Interviewer: What is the target?

Designer: An NLP/P60 protein from Frankiaceae, possibly just one domain of it. The site combines a helical stretch with neighboring strands and loops.

Interviewer: The target sequence is: MWGAEGPRAFDCSGLVRYIYKQLGRSIPRVSNAQYGASQKIPKNAKQPGDLIFFGRPGSIHHVGIYAGNGMMWAAPHSGAVVRLQKVYTNNYLVGRIR

The starting binder, a nanobody, is: DVQLVESGGGLVQPGGSLRLSCAASESISNVLYMAWYRQGPGEQRELVAVIFVSGITGYADSVKGRFTISRDNAKNMVYLLMSNLRPEDTAVYYCNRVYRDPWGQGTQVTVSS

This is the structural model for those sequences.
């Protein structure tokens, strides 16, 4: 089930793409491209609903949906269900899908 | 401004069930997600469950397997079905949109042995 985008199971970027498709937004499948397509937001201006991209530009390897209070919604690996997780590192970038 | 009205709370014995309701004054069909939060005595408000615009749901580890979030977009309602309730689930429960302002008054859930 690696890379699944269906309602049963998701990887991190598949979750984001599936959700935003329902808002009428077509965004790239992989996290690095999702960061590239997003509005760049300073860390101190992030809001619930913003995307948290882990890694560096060009080397993003994970994405979650910011939930506020240092938490995010994420599918931590392919086949995982959506879980509430802490944002445990400062090595992340913030993006917003318009 | 969207107004959010929570209801369905009450006193229940451990192992019992309750269904909470959240009525929104405006359409929730195009909101990124709706979520339930709770605040126990002397604690900070915490996320409990989310339902995304796509219908995908997520839960805090403390309630997974016991709580079910759902929505009815036609009625602008969000629900939280709580089962196998425990004393630590005692809290005021709130619903909210992606942006958590303004909060409703919440609905009290008390689980007493």
């Amino acid at each position: 089930m690696w890379g699944a985008e269906g309602p049963r199971a998701f990887d991190c970027s598949g979750l984001v793409r599936y959700i935003y498709k329902q808002l009428g937004r077509s965004i790239p499948r992989v996290s690095n491209a999702q960061y590239g397509a997003s509005q760049k937001i300073p860390k101190n201006a992030k809001q619930p609903g913003d995307l948290i991209f882990f890694g560096r530009p060009g080397s993003i390897h994970h994405v979650g949906i910011y939930a506020g209070n240092g938490m995010m919604w994420a599918a931590p690996h392919s086949g995982a269900v959506v879980r509430l997780q802490k944002v445990y590192t400062n090595n992340y970038l913030v993006g917003r899908i318009r | 401004d969207v107004q959010l009205v929570e209801s369905g709370g009450g006193l229940v014995q451990p192992g019992g069930s309750l269904r909470l309701s959240c009525a929104a004054s405006e359409s929730i069909s195009n909101v990124l997600y709706m979520a339930w939060y709770r605040q126990g005595p002397g604690e900070q408000r915490e996320l409990v469950a989310v339902i995304f615009v796509s219908g995908i749901t997520g839960y805090a580890d403390s309630v997974k397997g016991r709580f079910t979030i759902s929505r009815d977009n036609a009625k602008n309602m969000v629900y939280l079905l709580m089962s196998n309730l425990r004393p630590e689930d005692t809290a005021v429960y709130y619903c909210n949109r992606v942006y958590r302002d303004p909060w409703g008054q919440g609905t009290q859930v008390t689980v007493s042995s």

How should we read what follows?

Designer: Every structure and binding effect here is inferred by computation, not observed. Numbering runs sequentially along each chain, without an antibody scheme. Edited residues are always the binder's.

Interviewer: What are phenylalanine in place of Val50 and valine in place of Gly58 likely to do to binding? Val50 rests on target Trp73, while Gly58 grazes target Trp73 and Val82.

Designer: Likely diminish it greatly. No reliable pose emerges. Both CDR2 edits add bulk near target Trp73, so either could cause crowding.

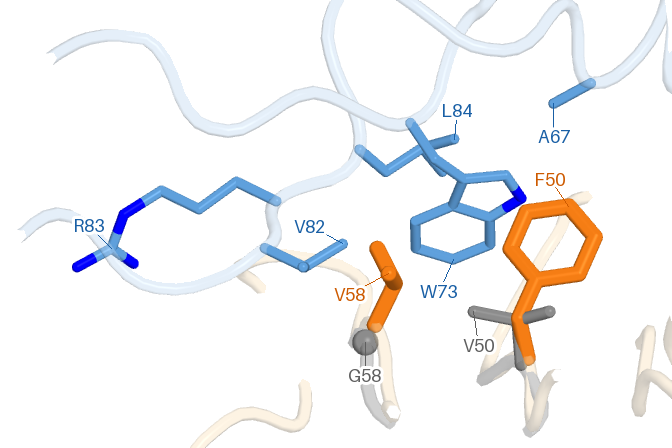
Phe50 and Val58 overlaid on the earlier pose near target Trp73 and Val82, with old side chains gray, new ones orange and target residues blue. Only one of the repeated predictions is pictured each time, with dashes for its possible hydrogen bonds; the text goes by what most predictions agree on, which may be fewer bonds.

Interviewer: Next come alanine in place of Ser54, valine in place of Ile56 and tryptophan in place of Tyr99. On the target, Ser54 meets Tyr18, Ile19 and Gln22; Ile56 meets Phe10, Leu15 and Tyr18; Tyr99 brushes Pro48. Does predicted binding improve?

Designer: No, it's roughly neutral, so the start remains the current lead. Ala54 keeps serine's partners, Val56 loses target Leu15, and Trp99 packs against target Pro48 and Asn69. Gains and losses may cancel.

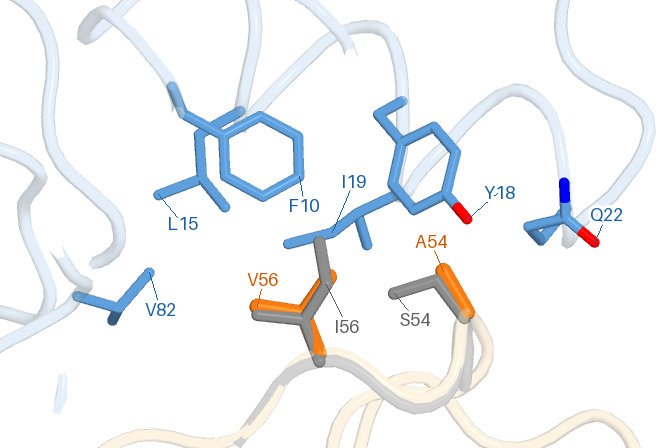
Ala54 and Val56 beside target Phe10, Leu15 and Tyr18.

Interviewer: Tyr33 in CDR1 skims target Pro48, Tyr66 and Ala67. Does tryptophan in place of it, with leucine in place of Ile56, give better predicted affinity than the current lead?

Designer: No, poorer affinity. Trp33 packs against target Pro48, Gly49, Ala67 and Trp73, but the pose shifts. Leu56 trades isoleucine's partners for target Val82, and binder Leu47 loses target Ala67. Leucine's different branching may fit badly.

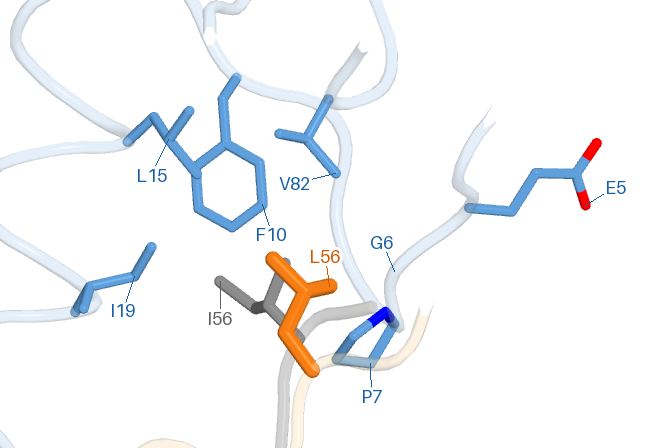
Leu56 near target Phe10, Leu15 and Val82.

Interviewer: Describe the change in predicted affinity with glycine in place of Leu32, which lies against target Tyr20, Leu23 and Gly49.

Designer: It falls sharply, with no dependable pose. Removing the side chain probably leaves a gap and loosens CDR1.

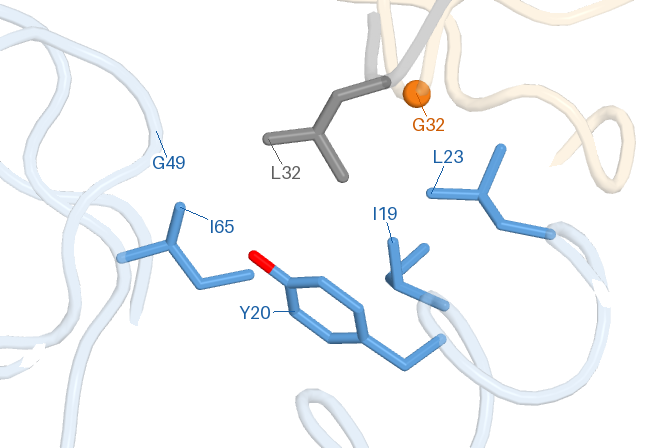
Gly32 near target Tyr20, Leu23 and Gly49.

Interviewer: What's tryptophan in place of the lightly touching Tyr33 likely to do alone?

Designer: Likely enhance binding, and this variant becomes the current lead. Trp33 settles against target Pro48, Ala67 and Trp73, and binder Tyr99 now packs on that proline too. The broader ring seems to fill spare room, which implicates Leu56 in the earlier pair.

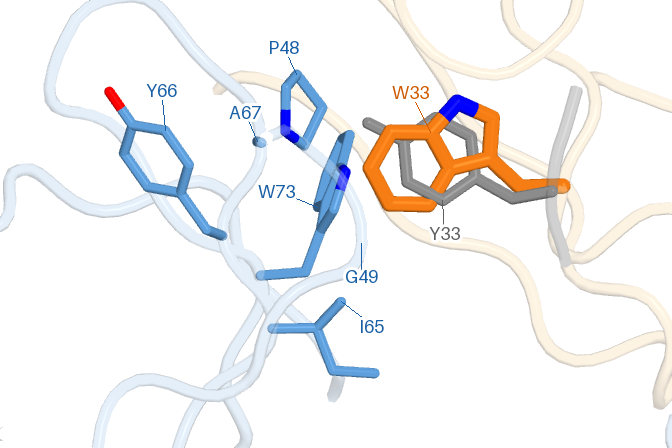
Trp33 beside target Pro48, Ala67 and Trp73.

Interviewer: Now take serine in place of both Phe52 and Val53, and arginine in place of Tyr99. On the target, Phe52 contacts Ile19, Ile65 and Trp73; Val53 contacts Ile19, Gln22 and Leu23; Tyr99 contacts Pro48, Ala67 and Gly68. Does predicted binding improve?

Designer: No, it gets much worse, without a credible pose. The serines strip away central hydrophobic surface, a plausible cause, though no edit is isolated.

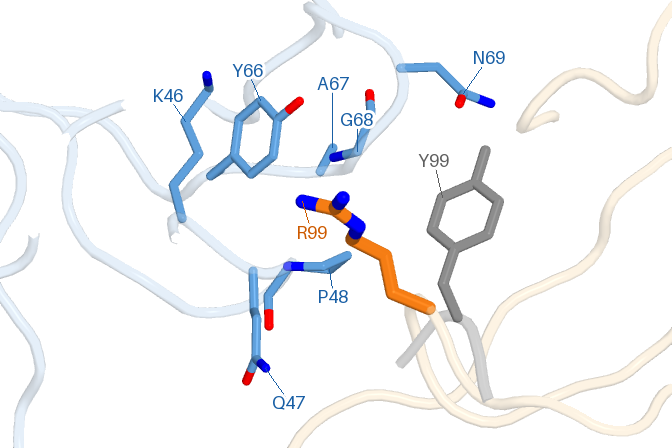
Arg99 overlaid on the earlier pose near target Gln47 and Pro48.

Interviewer: Consider aspartate in place of Ser54, arginine in place of Gly58 and tryptophan in place of Tyr59. Ser54 lies against the target helix, Gly58 near target Trp73, and Tyr59 makes a backbone hydrogen bond with target Leu84. Is predicted affinity better?

Designer: No, far poorer, and the pose is uncertain. Added charge or bulk in close quarters could be responsible.

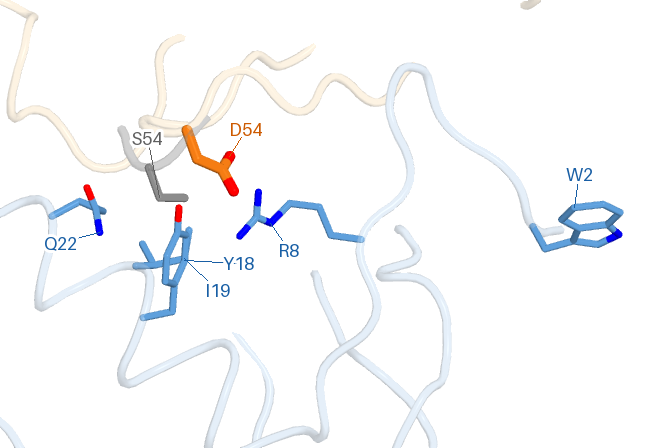
Asp54 near target Tyr18, Ile19 and Gln22.

Interviewer: Describe the predicted change with just lysine in place of Gly58, beside target Trp73 and Val82.

Designer: Affinity falls steeply, and no convincing pose appears. There may be too little room for a side chain.

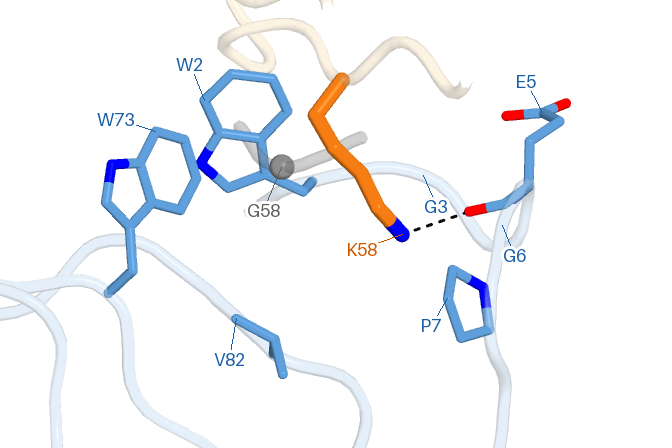
Lys58 near target Trp73 and Val82.

Interviewer: What's tyrosine in place of that same glycine likely to do?

Designer: Likely diminish binding severely. The nanobody adopts a different pose, with Tyr58 against target Leu84. An uncharged ring also fares badly, suggesting a problem of space or backbone shape.

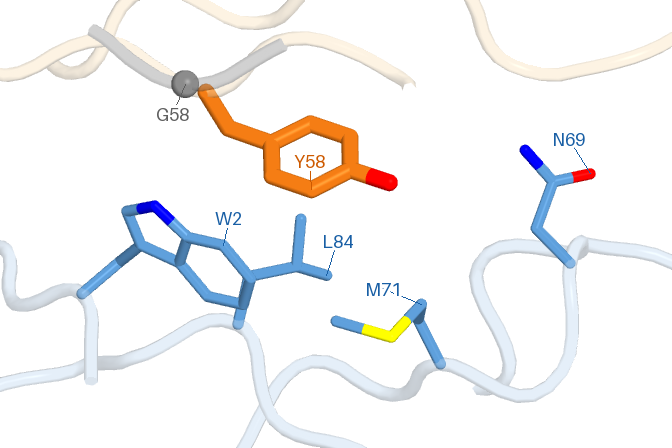
Tyr58 near target Leu84, with the old binder overlaid on the new pose.

Interviewer: Does tyrosine in place of Ile56, which nestles against target Phe10, Leu15 and Tyr18, improve predicted binding?

Designer: No, it makes it much worse. Tyr56 reaches target Pro7 but loses Leu15. The pose shifts, breaking binder Tyr59's backbone bond and separating binder Leu47 and Tyr99 from target Ala67 and Pro48, respectively. The ring is probably too large.

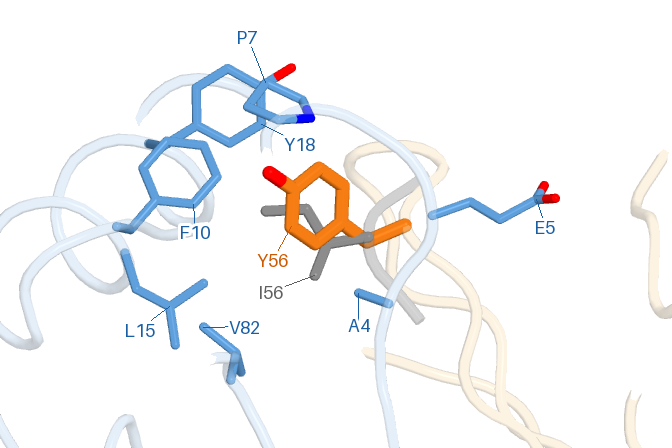
Tyr56 beside target Pro7, Phe10 and Tyr18.

Interviewer: Does threonine in place of Leu32, by target Tyr20, Leu23 and Gly49, give better predicted affinity than the current lead?

Designer: No, far poorer, with no trustworthy pose. Threonine may be too short to reach those partners.

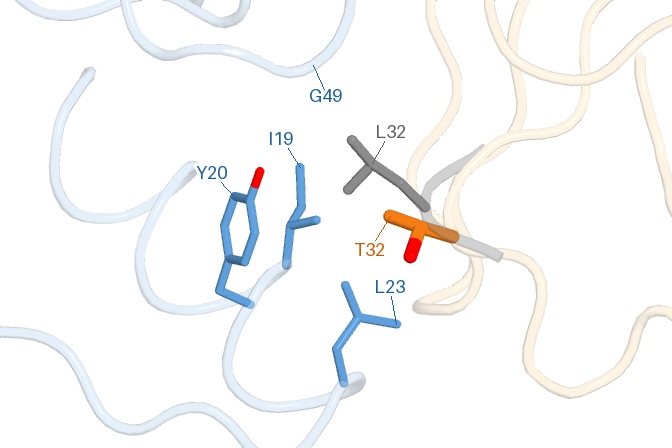
Thr32 overlaid on the earlier pose near target Tyr20 and Leu23.

Interviewer: Describe the predicted change with isoleucine in place of Thr57, which only grazes target Val82.

Designer: Affinity falls. Ile57 touches just as lightly, yet binder Phe52 loses target Ile65, binder Val53 loses target Ile19, and binder Tyr59's backbone bond disappears. Its own contact doesn't explain this; perhaps CDR2 changes shape.

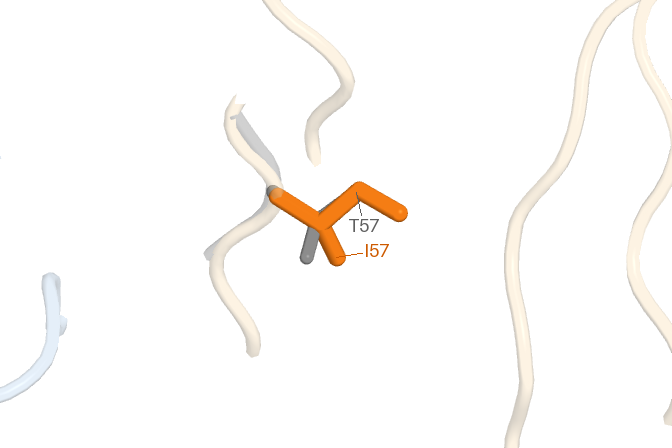
Ile57, with no target residue close enough to draw.

Interviewer: What are glutamine in place of Leu32, proline in place of Val53 and valine in place of Thr57 likely to do? Leu32 and Val53 both lean on target Leu23 and its neighbors, while Thr57 brushes target Val82.

Designer: Likely diminish binding greatly, leaving no reliable pose. Proline could distort CDR2, but the three effects can't be separated.

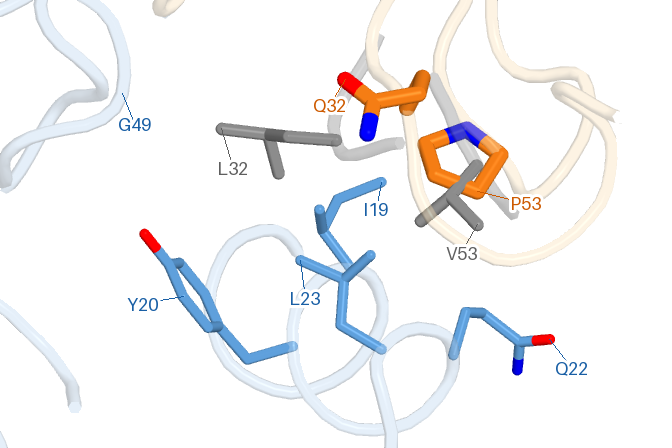
Gln32 and Pro53 near target Ile19, Tyr20 and Leu23.

Interviewer: Does glycine in place of both Ser54 and Arg100 improve predicted binding? Ser54 contacts target Tyr18, Ile19 and Gln22; Arg100 in CDR3 has no steady partner.

Designer: Yes, and this becomes the current lead. Gly54's backbone hydrogen-bonds to target Tyr18, and binder Leu32 gains target Ile19, although binder Tyr99 loosens from target Pro48. Gly100 makes no lasting contact. Glycine may let CDR2 approach the helix more closely, but either edit could contribute.

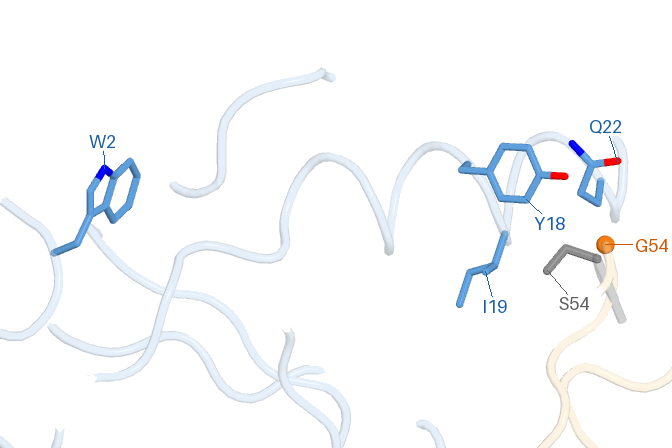
Gly54 beside target Tyr18, Ile19 and Gln22.

Interviewer: Leu32 now rests on target Ile19, Tyr20 and Gly49. Does asparagine in place of it give better predicted affinity?

Designer: No, poorer affinity. Asn32 only skims target Ile19, Tyr20 and Leu23. It seems to surrender hydrophobic packing without reaching a hydrogen-bond partner.

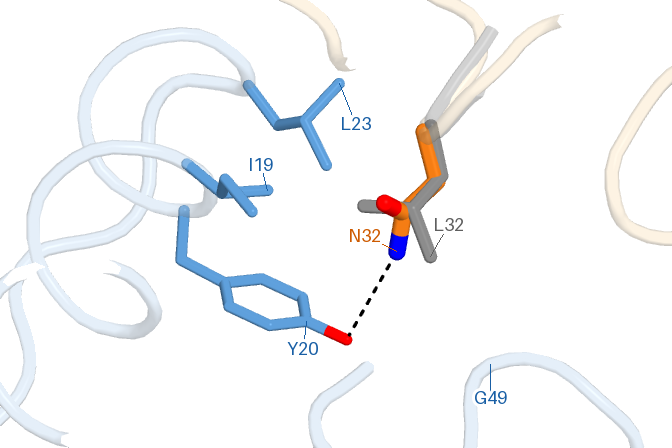
Asn32 near target Ile19, Tyr20 and Leu23.

Interviewer: Describe the predicted change with glutamine in place of that same Leu32, arginine in place of Tyr99 and glycine in place of Asp101. Tyr99 grazes target Gln47 and Pro48; Asp101 has no steady contact.

Designer: Affinity rises, making this the current lead. Gln32 hydrogen-bonds to target Tyr20 and the backbone of Gly49, and packs against Leu23. Arg99 lies along target Gln47 and Pro48, hydrogen-bonding to the proline's backbone. Gly101 stays uninvolved, while binder Ile56 gains target Pro7.

Glutamine's extra carbon plausibly supplies the reach asparagine lacks, though the credit can't be divided. The earlier setbacks involving Gln32 and Arg99 may reflect their companion edits.

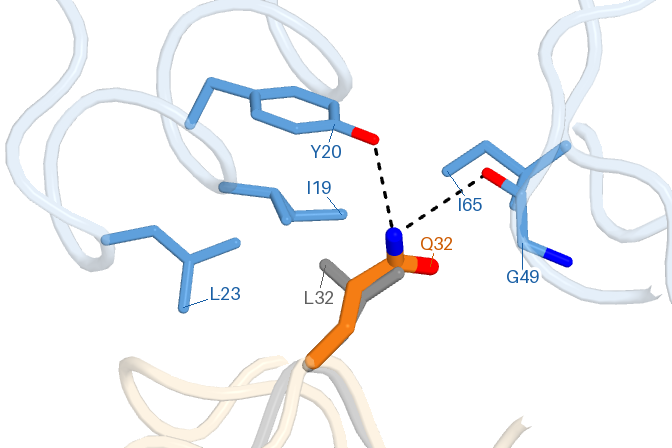
Gln32 beside target Tyr20, Leu23 and Gly49.

Interviewer: Which design is best overall?

Designer: That last variant, predicted to bind far better than the start, with a confidently modelled interface. It carries Gln32, Trp33, Gly54, Arg99, Gly100 and Gly101.

Its sequence is: DVQLVESGGGLVQPGGSLRLSCAASESISNVQWMAWYRQGPGEQRELVAVIFVGGITGYADSVKGRFTISRDNAKNMVYLLMSNLRPEDTAVYYCNRVRGGPWGQGTQVTVSS

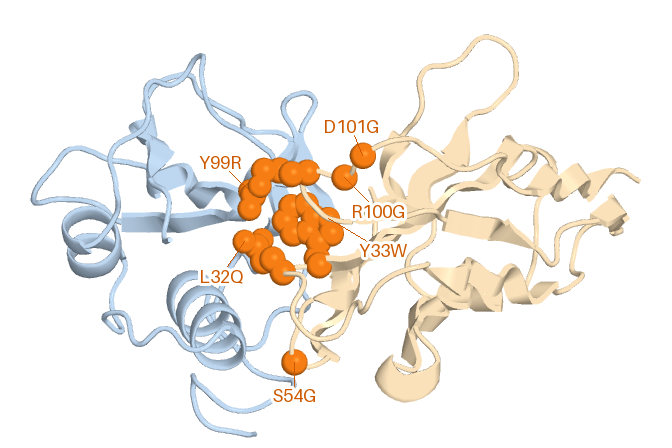
The final complex, target pale blue and binder pale orange, with side chains that differ from the start as orange spheres.

Interviewer: What does this target want from a binder?

Designer: The predictions favor a hydrophobic center: binder Leu47, Val50 and Phe52 around target Trp73, with Val53 and Ile56 against the helix. Around that, they favor tryptophan at binder position 33 on target Pro48, and a side chain at 32 that packs well or reaches hydrogen-bond partners. Glycine at 54 and arginine at 99 also suit, though each was tested only in combination. Binder Tyr59's backbone bond to target Leu84 and Asp61's salt bridge with target Arg83 complete the edge.

They disfavor replacing Gly58, putting leucine or tyrosine at 56, isoleucine at 57, or glycine, threonine or asparagine at 32, and probably making the center polar.